On pseudouridine synthase, the antibody Fv covered a surface of short helices and loops, rich in acidic side chains and adjoining a cluster of aromatic rings near the C-terminus.

Target sequence: MPHLRFRAVDPQTVQTLSKPLIDELKPLMDCPREDFTFEYIYSTFFHEGEVSSAYPFVEVLWFDRGQEVQDAVAKVVTSQVRGVIGEDVDVAVIFTALDAKGYYDNGEHY

Starting Fv: VH: QVQLVESGGGSVQPGRSLRLSCEASGFTSSKVAMHWVRQPPGKGLEWVSSIGRRGRYMAYADSVKGRFTISRDNARNSLYLQMNSLRLEDTAFYYCAKPGEDQDPFSTELAYWGQGTLVTVSS VL: QSVLTQPPSASGTPGQRVTISCSGSSSNIERGQVYWYQQLPGTAPKLLIYRNNQRPSGVPDRFSGSRSGTSASLAISGLRSEDEADYYCAAQDINSDAAQVFGTGTKVTVL

Backbone model:
Amino acid sequence: MPHLRFRAVDPQTVQTLSKPLIDELKPLMDCPREDFTFEYIYSTFFHEGEVSSAYPFVEVLWFDRGQEVQDAVAKVVTSQVRGVIGEDVDVAVIFTALDAKGYYDNGEHY
Amino acid sequence: QVQLVESGGGSVQPGRSLRLSCEASGFTSSKVAMHWVRQPPGKGLEWVSSIGRRGRYMAYADSVKGRFTISRDNARNSLYLQMNSLRLEDTAFYYCAKPGEDQDPFSTELAYWGQGTLVTVSS
Amino acid sequence: QSVLTQPPSASGTPGQRVTISCSGSSSNIERGQVYWYQQLPGTAPKLLIYRNNQRPSGVPDRFSGSRSGTSASLAISGLRSEDEADYYCAAQDINSDAAQVFGTGTKVTVL
Repeated sequence: MPHLRFRAVDPQTVQTLSKPLIDELKPLMDCPREDFTFEYIYSTFFHEGEVSSAYPFVEVLWFDRGQEVQDAVAKVVTSQVRGVIGEDVDVAVIFTALDAKGYYDNGEHY
Repeated sequence: QVQLVESGGGSVQPGRSLRLSCEASGFTSSKVAMHWVRQPPGKGLEWVSSIGRRGRYMAYADSVKGRFTISRDNARNSLYLQMNSLRLEDTAFYYCAKPGEDQDPFSTELAYWGQGTLVTVSS
Repeated sequence: QSVLTQPPSASGTPGQRVTISCSGSSSNIERGQVYWYQQLPGTAPKLLIYRNNQRPSGVPDRFSGSRSGTSASLAISGLRSEDEADYYCAAQDINSDAAQVFGTGTKVTVL
């Protein structure tokens, strides 16, 4: 943990981001490099009954570090996504804070 | 209660080897990264090596790369540092350290330290 | 290995406030979290401050940390004789695999 999920972003874009994002997020999030995971999620978006173009949607599953860190992480993710796919792209970033007692590793929670 | 106990220090001549151990208790070692930090007598702290919680990711200070090997045995709650080709500048107290239990499980702070074991390299 | 720069010493009388600076760079302190360790004579280091300004359980609130730009500071208010120790800052560096890179250390003397 942290775990980042990317929707409406090419798998090649996720692959490209997976190193420079760790470089920048590791010191901000106070997490070891080895514990970052990046997941591409294939998605089809719909609007008003039609298949719709989407905007990058990034979900960050993490152990909370406070609002100031959250704001900084959101800015870094947005900036790096735009750096690959375009500066005029809308980017959504959401955070899901985890509870240690709800996180099981090899059958045991923290 | 969390305890970290180092052992295996001693006096050796340059070029020789030592193996340090850190026995952990009071927590499940497989849930956290573990670290070796050294301190030459009367000097400051220096990070030496880290190993990830699964034992698959290892990192070393440039000064020890190729000579030192970190490993862990999660079934025994043990951390090791194999130190080969020892040099005079490797003389230090060696501490093992880990993140805290009252922190989240994926933090990097060195909240718990052992008491250290002295390694002296001299001719 | 990257090194954070601290003054070699600082001093004060009981009850005074002492501050310790920690100078880093755009690759470490500016980008992330700062930690502080206290090392009493003849003992192992002890975590004093994590994530810039957080105190572990048992650390009194007269210890406080702050970070601005490429620098960090530890303040000790209400200085006591038991605060005589070595103090080290630490941070991660984006160019290093180290869990933390340490400062040069500051010896605090209580007069």

All structures and binding effects described here were predicted by computation, and none was measured. Binder residues carry H: or L: for the heavy or light chain, target residues have no prefix, and numbering runs sequentially along each chain. Each round began from the baseline, the best design up to that point.

## Round 1: H:Lys31

Arginine went in place of H:Lys31, which hydrogen-bonded to the His109 backbone and lay against Tyr110. Predicted binding held level, and the baseline stood. Arginine kept both contacts and added a backbone hydrogen bond to Tyr110, apparently doing much the same job.

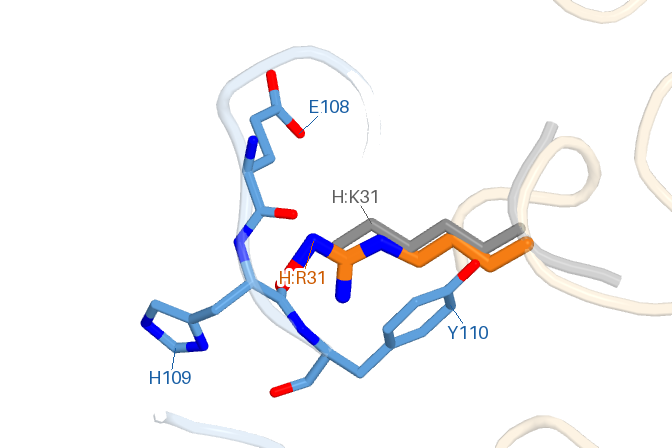
Arginine (orange) in place of H:Lys31 (gray), with target residues Glu108, His109 and Tyr110 (blue). Dashes in these pictures mark polar contacts in a single prediction; the text counts only contacts that most of the models share.

## Round 2: H:Gly52

Histidine was tried in place of H:Gly52, which grazed Glu34. A predicted loss followed. The complex could not be modelled reliably, so crowding by the added ring remained only a possible explanation.

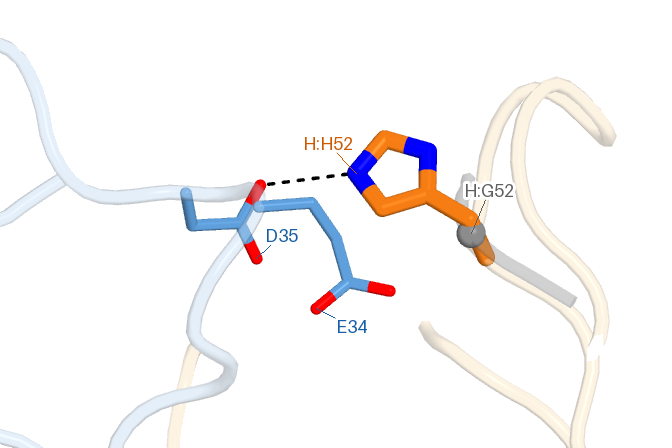
Histidine in place of H:Gly52, with Glu34 and Asp35.

## Round 3: H:Tyr57, H:Phe106, L:Arg51

Leucine went in place of H:Tyr57, which rested on Glu34, and tyrosine in place of both H:Phe106 and L:Arg51. The phenylalanine had nestled among Met1, Asp35, Phe63, Tyr103 and Tyr110, while the arginine paired with Asp30 and touched Arg65. The predicted loss was large. No trustworthy binding geometry emerged, and no single swap could be blamed.

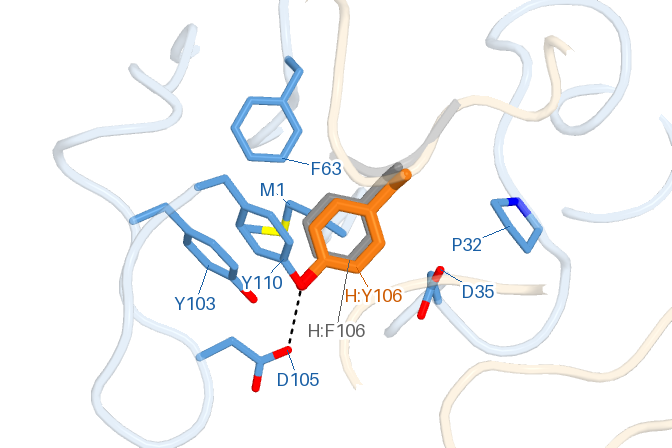
Tyrosine in place of H:Phe106, with Met1, Asp35, Phe63, Tyr103 and Tyr110.

## Round 4: H:Ser107, H:Thr108

CDR-H3 received threonine in place of H:Ser107, which brushed Asp30, Pro32 and Arg65, and methionine in place of H:Thr108, which hydrogen-bonded to Asp30 and covered Asp30 through Pro32. The pair brought a predicted gain and became the baseline. H:Thr107 made only glancing contact, while methionine covered the same stretch without the hydrogen bonds. Its flexible, nonpolar chain may have fitted better, though neither swap was isolated.

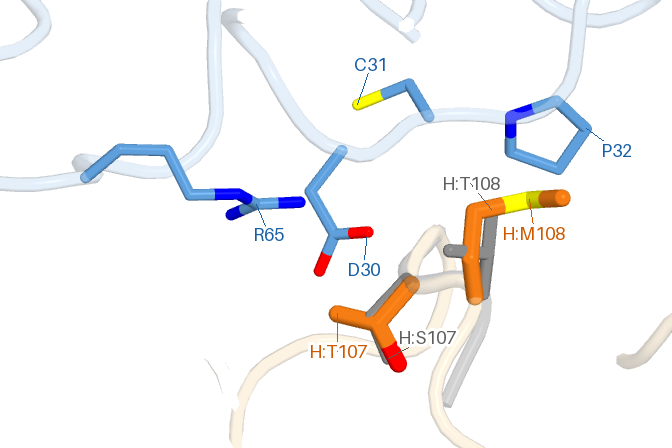
Threonine and methionine in place of H:Ser107 and H:Thr108, with Asp30, Cys31, Pro32 and Arg65.

## Round 5: H:Lys31

Arginine again went in place of H:Lys31, still touching His109 and Tyr110. The prediction scarcely moved, and lysine stayed. Arginine simply reproduced its contacts.

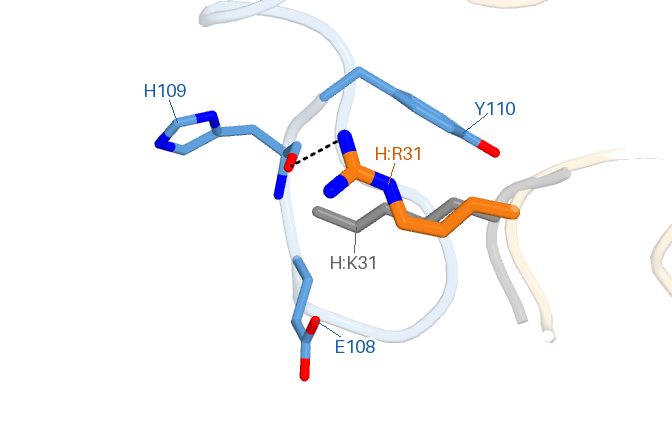
Arginine in place of H:Lys31, with Glu108, His109 and Tyr110.

## Round 6: H:Phe106, H:Met108

This round put leucine in place of H:Phe106, within the aromatic cluster, and glutamine in place of H:Met108, over Asp30 through Pro32. A large predicted loss resulted. Glutamine added hydrogen bonds, but leucine lost contact with Tyr103 and a backbone hydrogen bond to Arg65, whose salt bridge to H:Asp104 also vanished. Poorer nonpolar packing at either position may have been responsible.

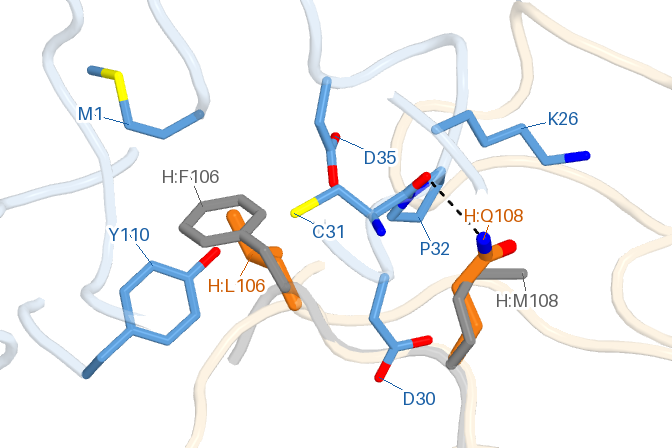
Leucine and glutamine in place of H:Phe106 and H:Met108, with Met1, Asp30, Pro32, Asp35 and Tyr110.

## Round 7: H:Tyr57, H:Met108

Glutamate went in place of H:Tyr57, against Glu34, and valine in place of H:Met108, against Asp30 through Pro32. Together they caused a large predicted loss. Both kept their partners, so the contacts explained little, although repulsion from Glu34 or valine's shorter reach could have contributed.

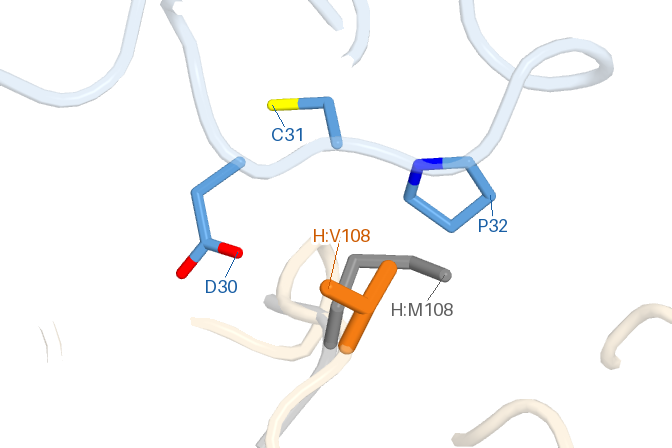
Valine in place of H:Met108, with Asp30, Cys31 and Pro32.

## Round 8: L:Gln33, L:Ile94

The light chain took arginine in place of L:Gln33, which hydrogen-bonded to the Leu28 backbone and touched Asp30, and tyrosine in place of L:Ile94, which skimmed Asp23 and Pro27. The outcome was a predicted loss. Arginine kept glutamine's contacts and tyrosine reached Asp23 and Glu24, but L:Gln92 no longer leaned on Lys26. The added bulk may have displaced it.

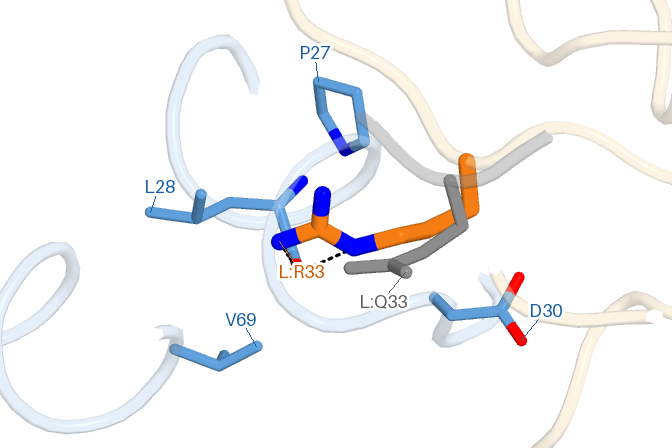
Arginine in place of L:Gln33, with Pro27, Leu28, Asp30 and Val69.

## Round 9: L:Gly32

Alanine was set in place of L:Gly32, just within reach of Pro27 and Leu28. With predicted binding essentially unchanged, glycine remained. The methyl group met Pro27, apparently to little effect.

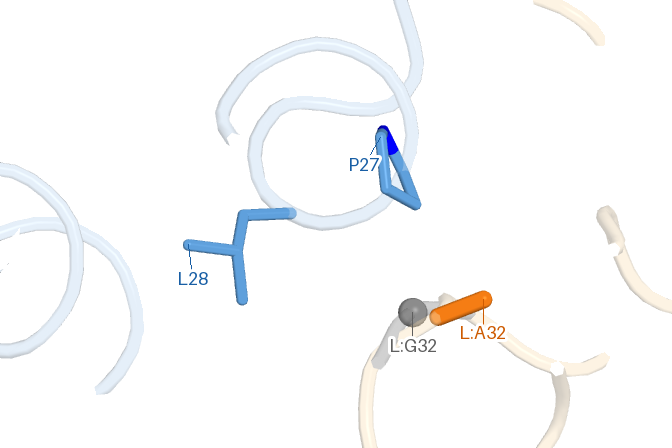
Alanine in place of L:Gly32, with Pro27 and Leu28.

## Round 10: H:Thr107

Isoleucine went in place of H:Thr107, which lightly touched Asp30 and Arg65. This gave a predicted loss. Isoleucine pressed against Asp30, and the H:Phe106 backbone lost its hydrogen bond to Arg65. A larger, nonpolar group probably suited these charged surroundings poorly.

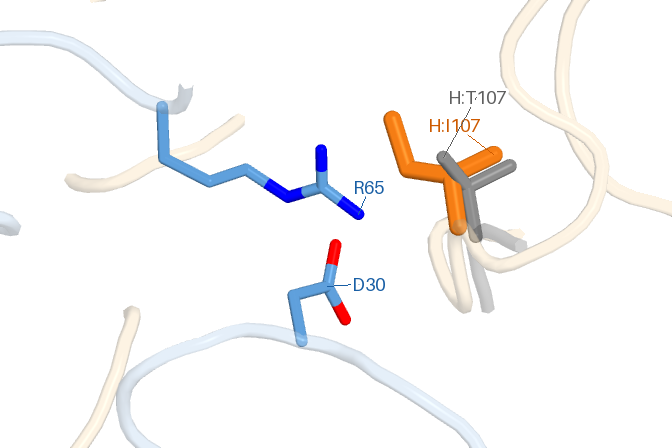
Isoleucine in place of H:Thr107, with Asp30 and Arg65.

## Round 11: H:Asp104, L:Arg31

Alanine went in place of H:Asp104, which touched Phe63 and paired with Arg65, and lysine in place of L:Arg31, which grazed Glu24, Pro27 and Leu28. Neither gain nor loss was predicted, and neither swap was kept. Lysine remained peripheral. The salt bridge disappeared, perhaps offset by new backbone hydrogen bonds from H:Pro105 to Arg65 and H:Met108 to Asp30.

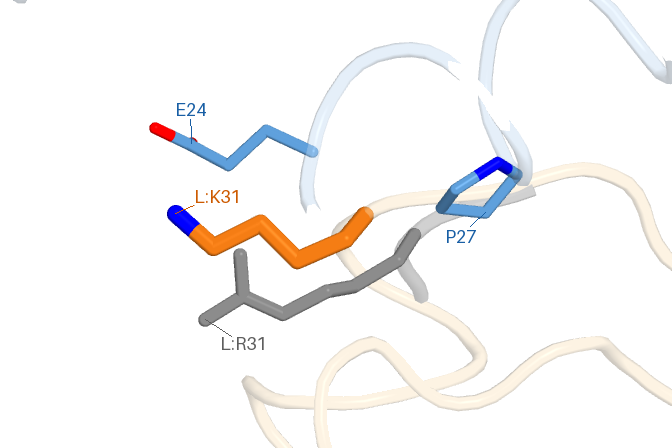
Lysine in place of L:Arg31, with Glu24 and Pro27.

## Round 12: H:Asp104

Serine was tried in place of H:Asp104, the partner of Phe63 and Arg65. Predicted binding stayed about even, leaving the baseline intact. Serine and the H:Pro105 backbone both hydrogen-bonded to Arg65, suggesting that neutral partners could replace the salt bridge.

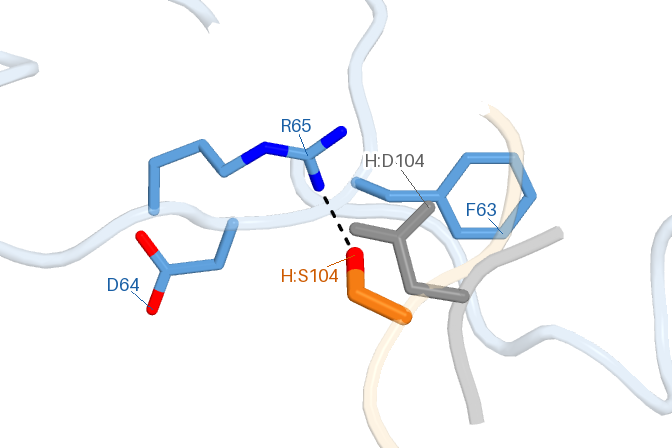
Serine in place of H:Asp104, with Phe63, Asp64 and Arg65.

## Round 13: H:Lys31, H:Met108

Arginine in place of H:Lys31, beside His109 and Tyr110, accompanied phenylalanine in place of H:Met108, over Asp30 through Pro32. The combination produced a predicted loss. Arginine gained a salt bridge to Asp105 and phenylalanine reached Lys26, so the contacts gave no clear cause. Since arginine alone had been neutral, the rigid ring was the likelier burden.

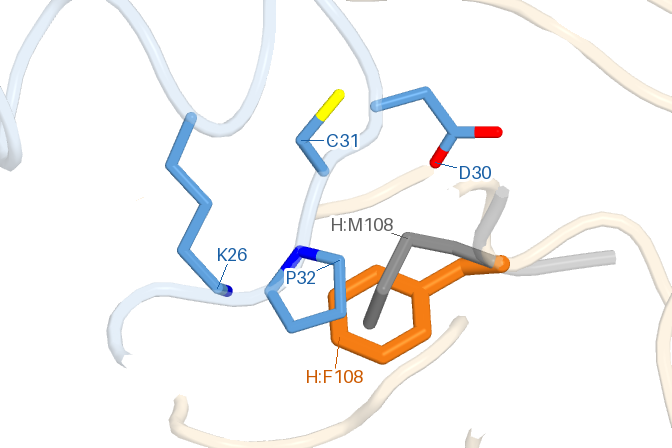
Phenylalanine in place of H:Met108, with Lys26, Asp30, Cys31 and Pro32.

## Round 14: L:Tyr35

Leucine went in place of L:Tyr35, which lay against Asp30 and hydrogen-bonded to it. A loss was predicted. Leucine made no lasting target contact, and L:Arg51 ceased resting on Arg65. Reaching Asp30 probably required the longer aromatic side chain.

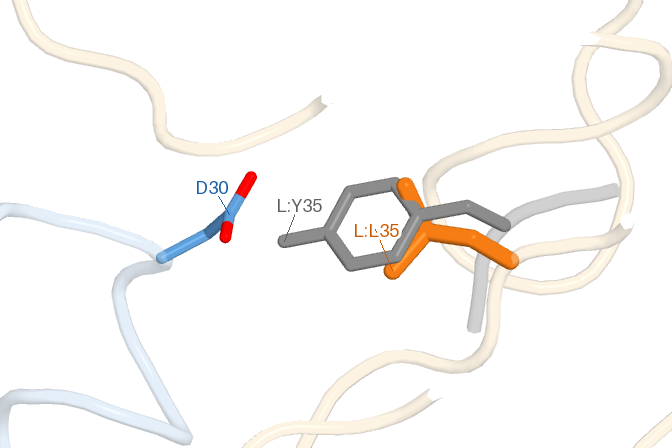
Leucine in place of L:Tyr35, with Asp30.

## Round 15: H:Lys31, H:Glu109, L:Tyr35

Three swaps put arginine in place of H:Lys31, tyrosine in place of H:Glu109 and phenylalanine in place of L:Tyr35. Lysine had contacted His109 and Tyr110, glutamate had sat near the like-charged Asp30, and L:Tyr35 had hydrogen-bonded to that aspartate. A predicted gain carried all three into the baseline.

Arginine bonded to the backbones of Asp105, Glu108 and His109. The H:Tyr109 backbone hydrogen-bonded to Asp30, and L:Phe35 kept a ring against it. Relief of charge repulsion was a plausible reason, though it was never tested alone.

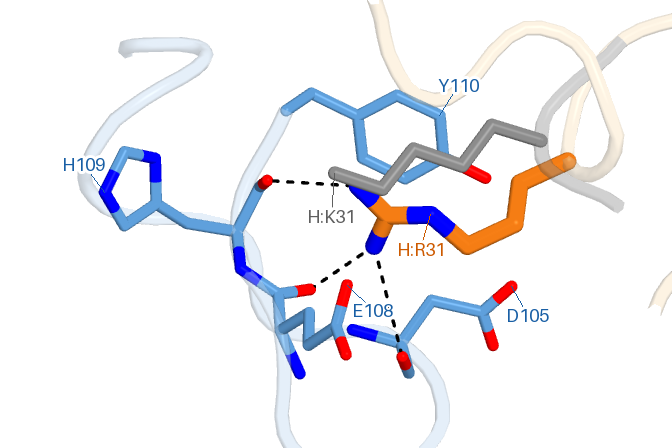
Arginine in place of H:Lys31, with Asp105, Glu108, His109 and Tyr110.

## Round 16: H:Arg53, H:Thr107, L:Gln92

Tyrosine went in place of H:Arg53, which formed salt bridges with Asp35 and Asp105, and asparagine in place of H:Thr107, which brushed Asp30, Pro32 and Arg65. Aspartate went in place of L:Gln92, which contacted Lys26, Pro27 and Asp30. The design suffered a large predicted loss. Asparagine stayed marginal and aspartate paired with Lys26, but tyrosine hardly reached the acids. Losing arginine's salt bridges, or adding negative charge near Asp30, may have outweighed the new pairing.

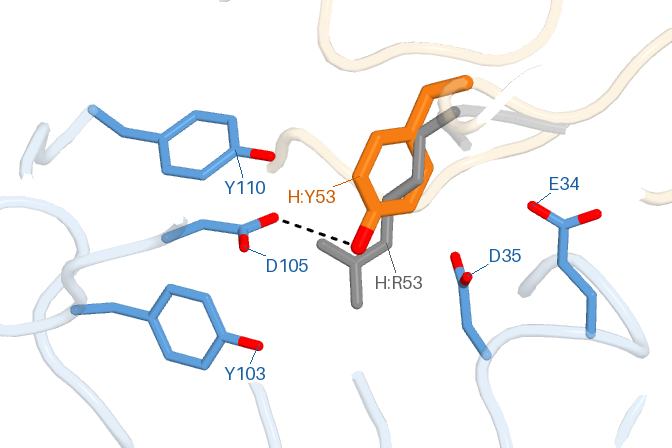
Tyrosine in place of H:Arg53, with Glu34, Asp35 and Asp105.

## Round 17: H:Val32

Phenylalanine was placed in CDR-H1 in place of H:Val32, which grazed Tyr110. It yielded a predicted gain and was kept. The ring made no persistent target contact, but Asp30 gained a hydrogen bond from H:Thr107 and a salt bridge from L:Arg51 while losing a backbone-to-backbone bond with H:Met108. The benefit was presumably indirect, perhaps through loop positioning.

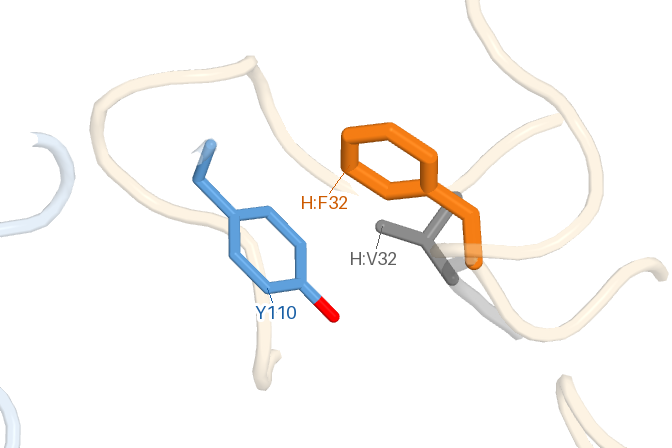
Phenylalanine in place of H:Val32, with Tyr110.

## What the predictions favored

The best design came from round 17 and showed a large predicted gain over the start, with a confidently modelled interface. It carried H:Arg31, H:Phe32, H:Thr107, H:Met108, H:Tyr109 and L:Phe35.

Final Fv: VH: QVQLVESGGGSVQPGRSLRLSCEASGFTSSRFAMHWVRQPPGKGLEWVSSIGRRGRYMAYADSVKGRFTISRDNARNSLYLQMNSLRLEDTAFYYCAKPGEDQDPFTMYLAYWGQGTLVTVSS VL: QSVLTQPPSASGTPGQRVTISCSGSSSNIERGQVFWYQQLPGTAPKLLIYRNNQRPSGVPDRFSGSRSGTSASLAISGLRSEDEADYYCAAQDINSDAAQVFGTGTKVTVL

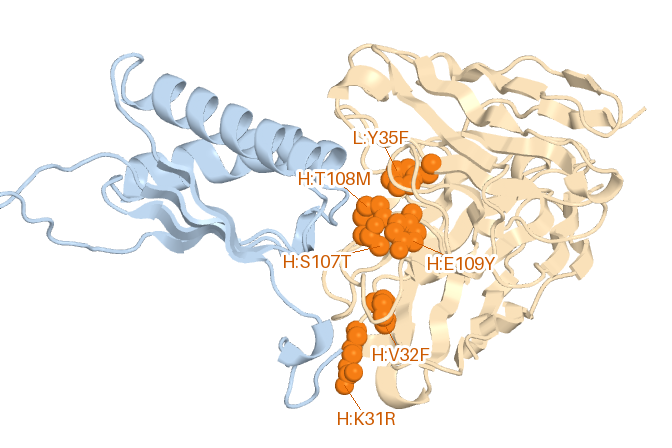
The final complex, with the target pale blue, the binder pale orange and side chains that differ from the start as orange spheres.

The predictions favored phenylalanine at H:106 in the aromatic cluster, flexible methionine at H:108 across Asp30 through Pro32, and arginine at H:53 against Asp35 and Asp105, although these preferences rested on combined swaps. Around Asp30, they favored an aromatic ring at L:35, a small polar residue at H:107 and an uncharged one at H:109, with L:Arg51 supplying the countercharge. Phenylalanine at H:32 seemed to help from outside the contact surface, while H:31 accepted lysine or arginine and H:104 did not need its charge.

The changes to avoid, by these predictions, were a bulky replacement for H:Gly52, a larger nonpolar group at H:107 and removal of the ring at L:35. Less certainly, they also argued against altering H:Phe106 or H:Met108, and against placing acids beside Asp30 or Glu34.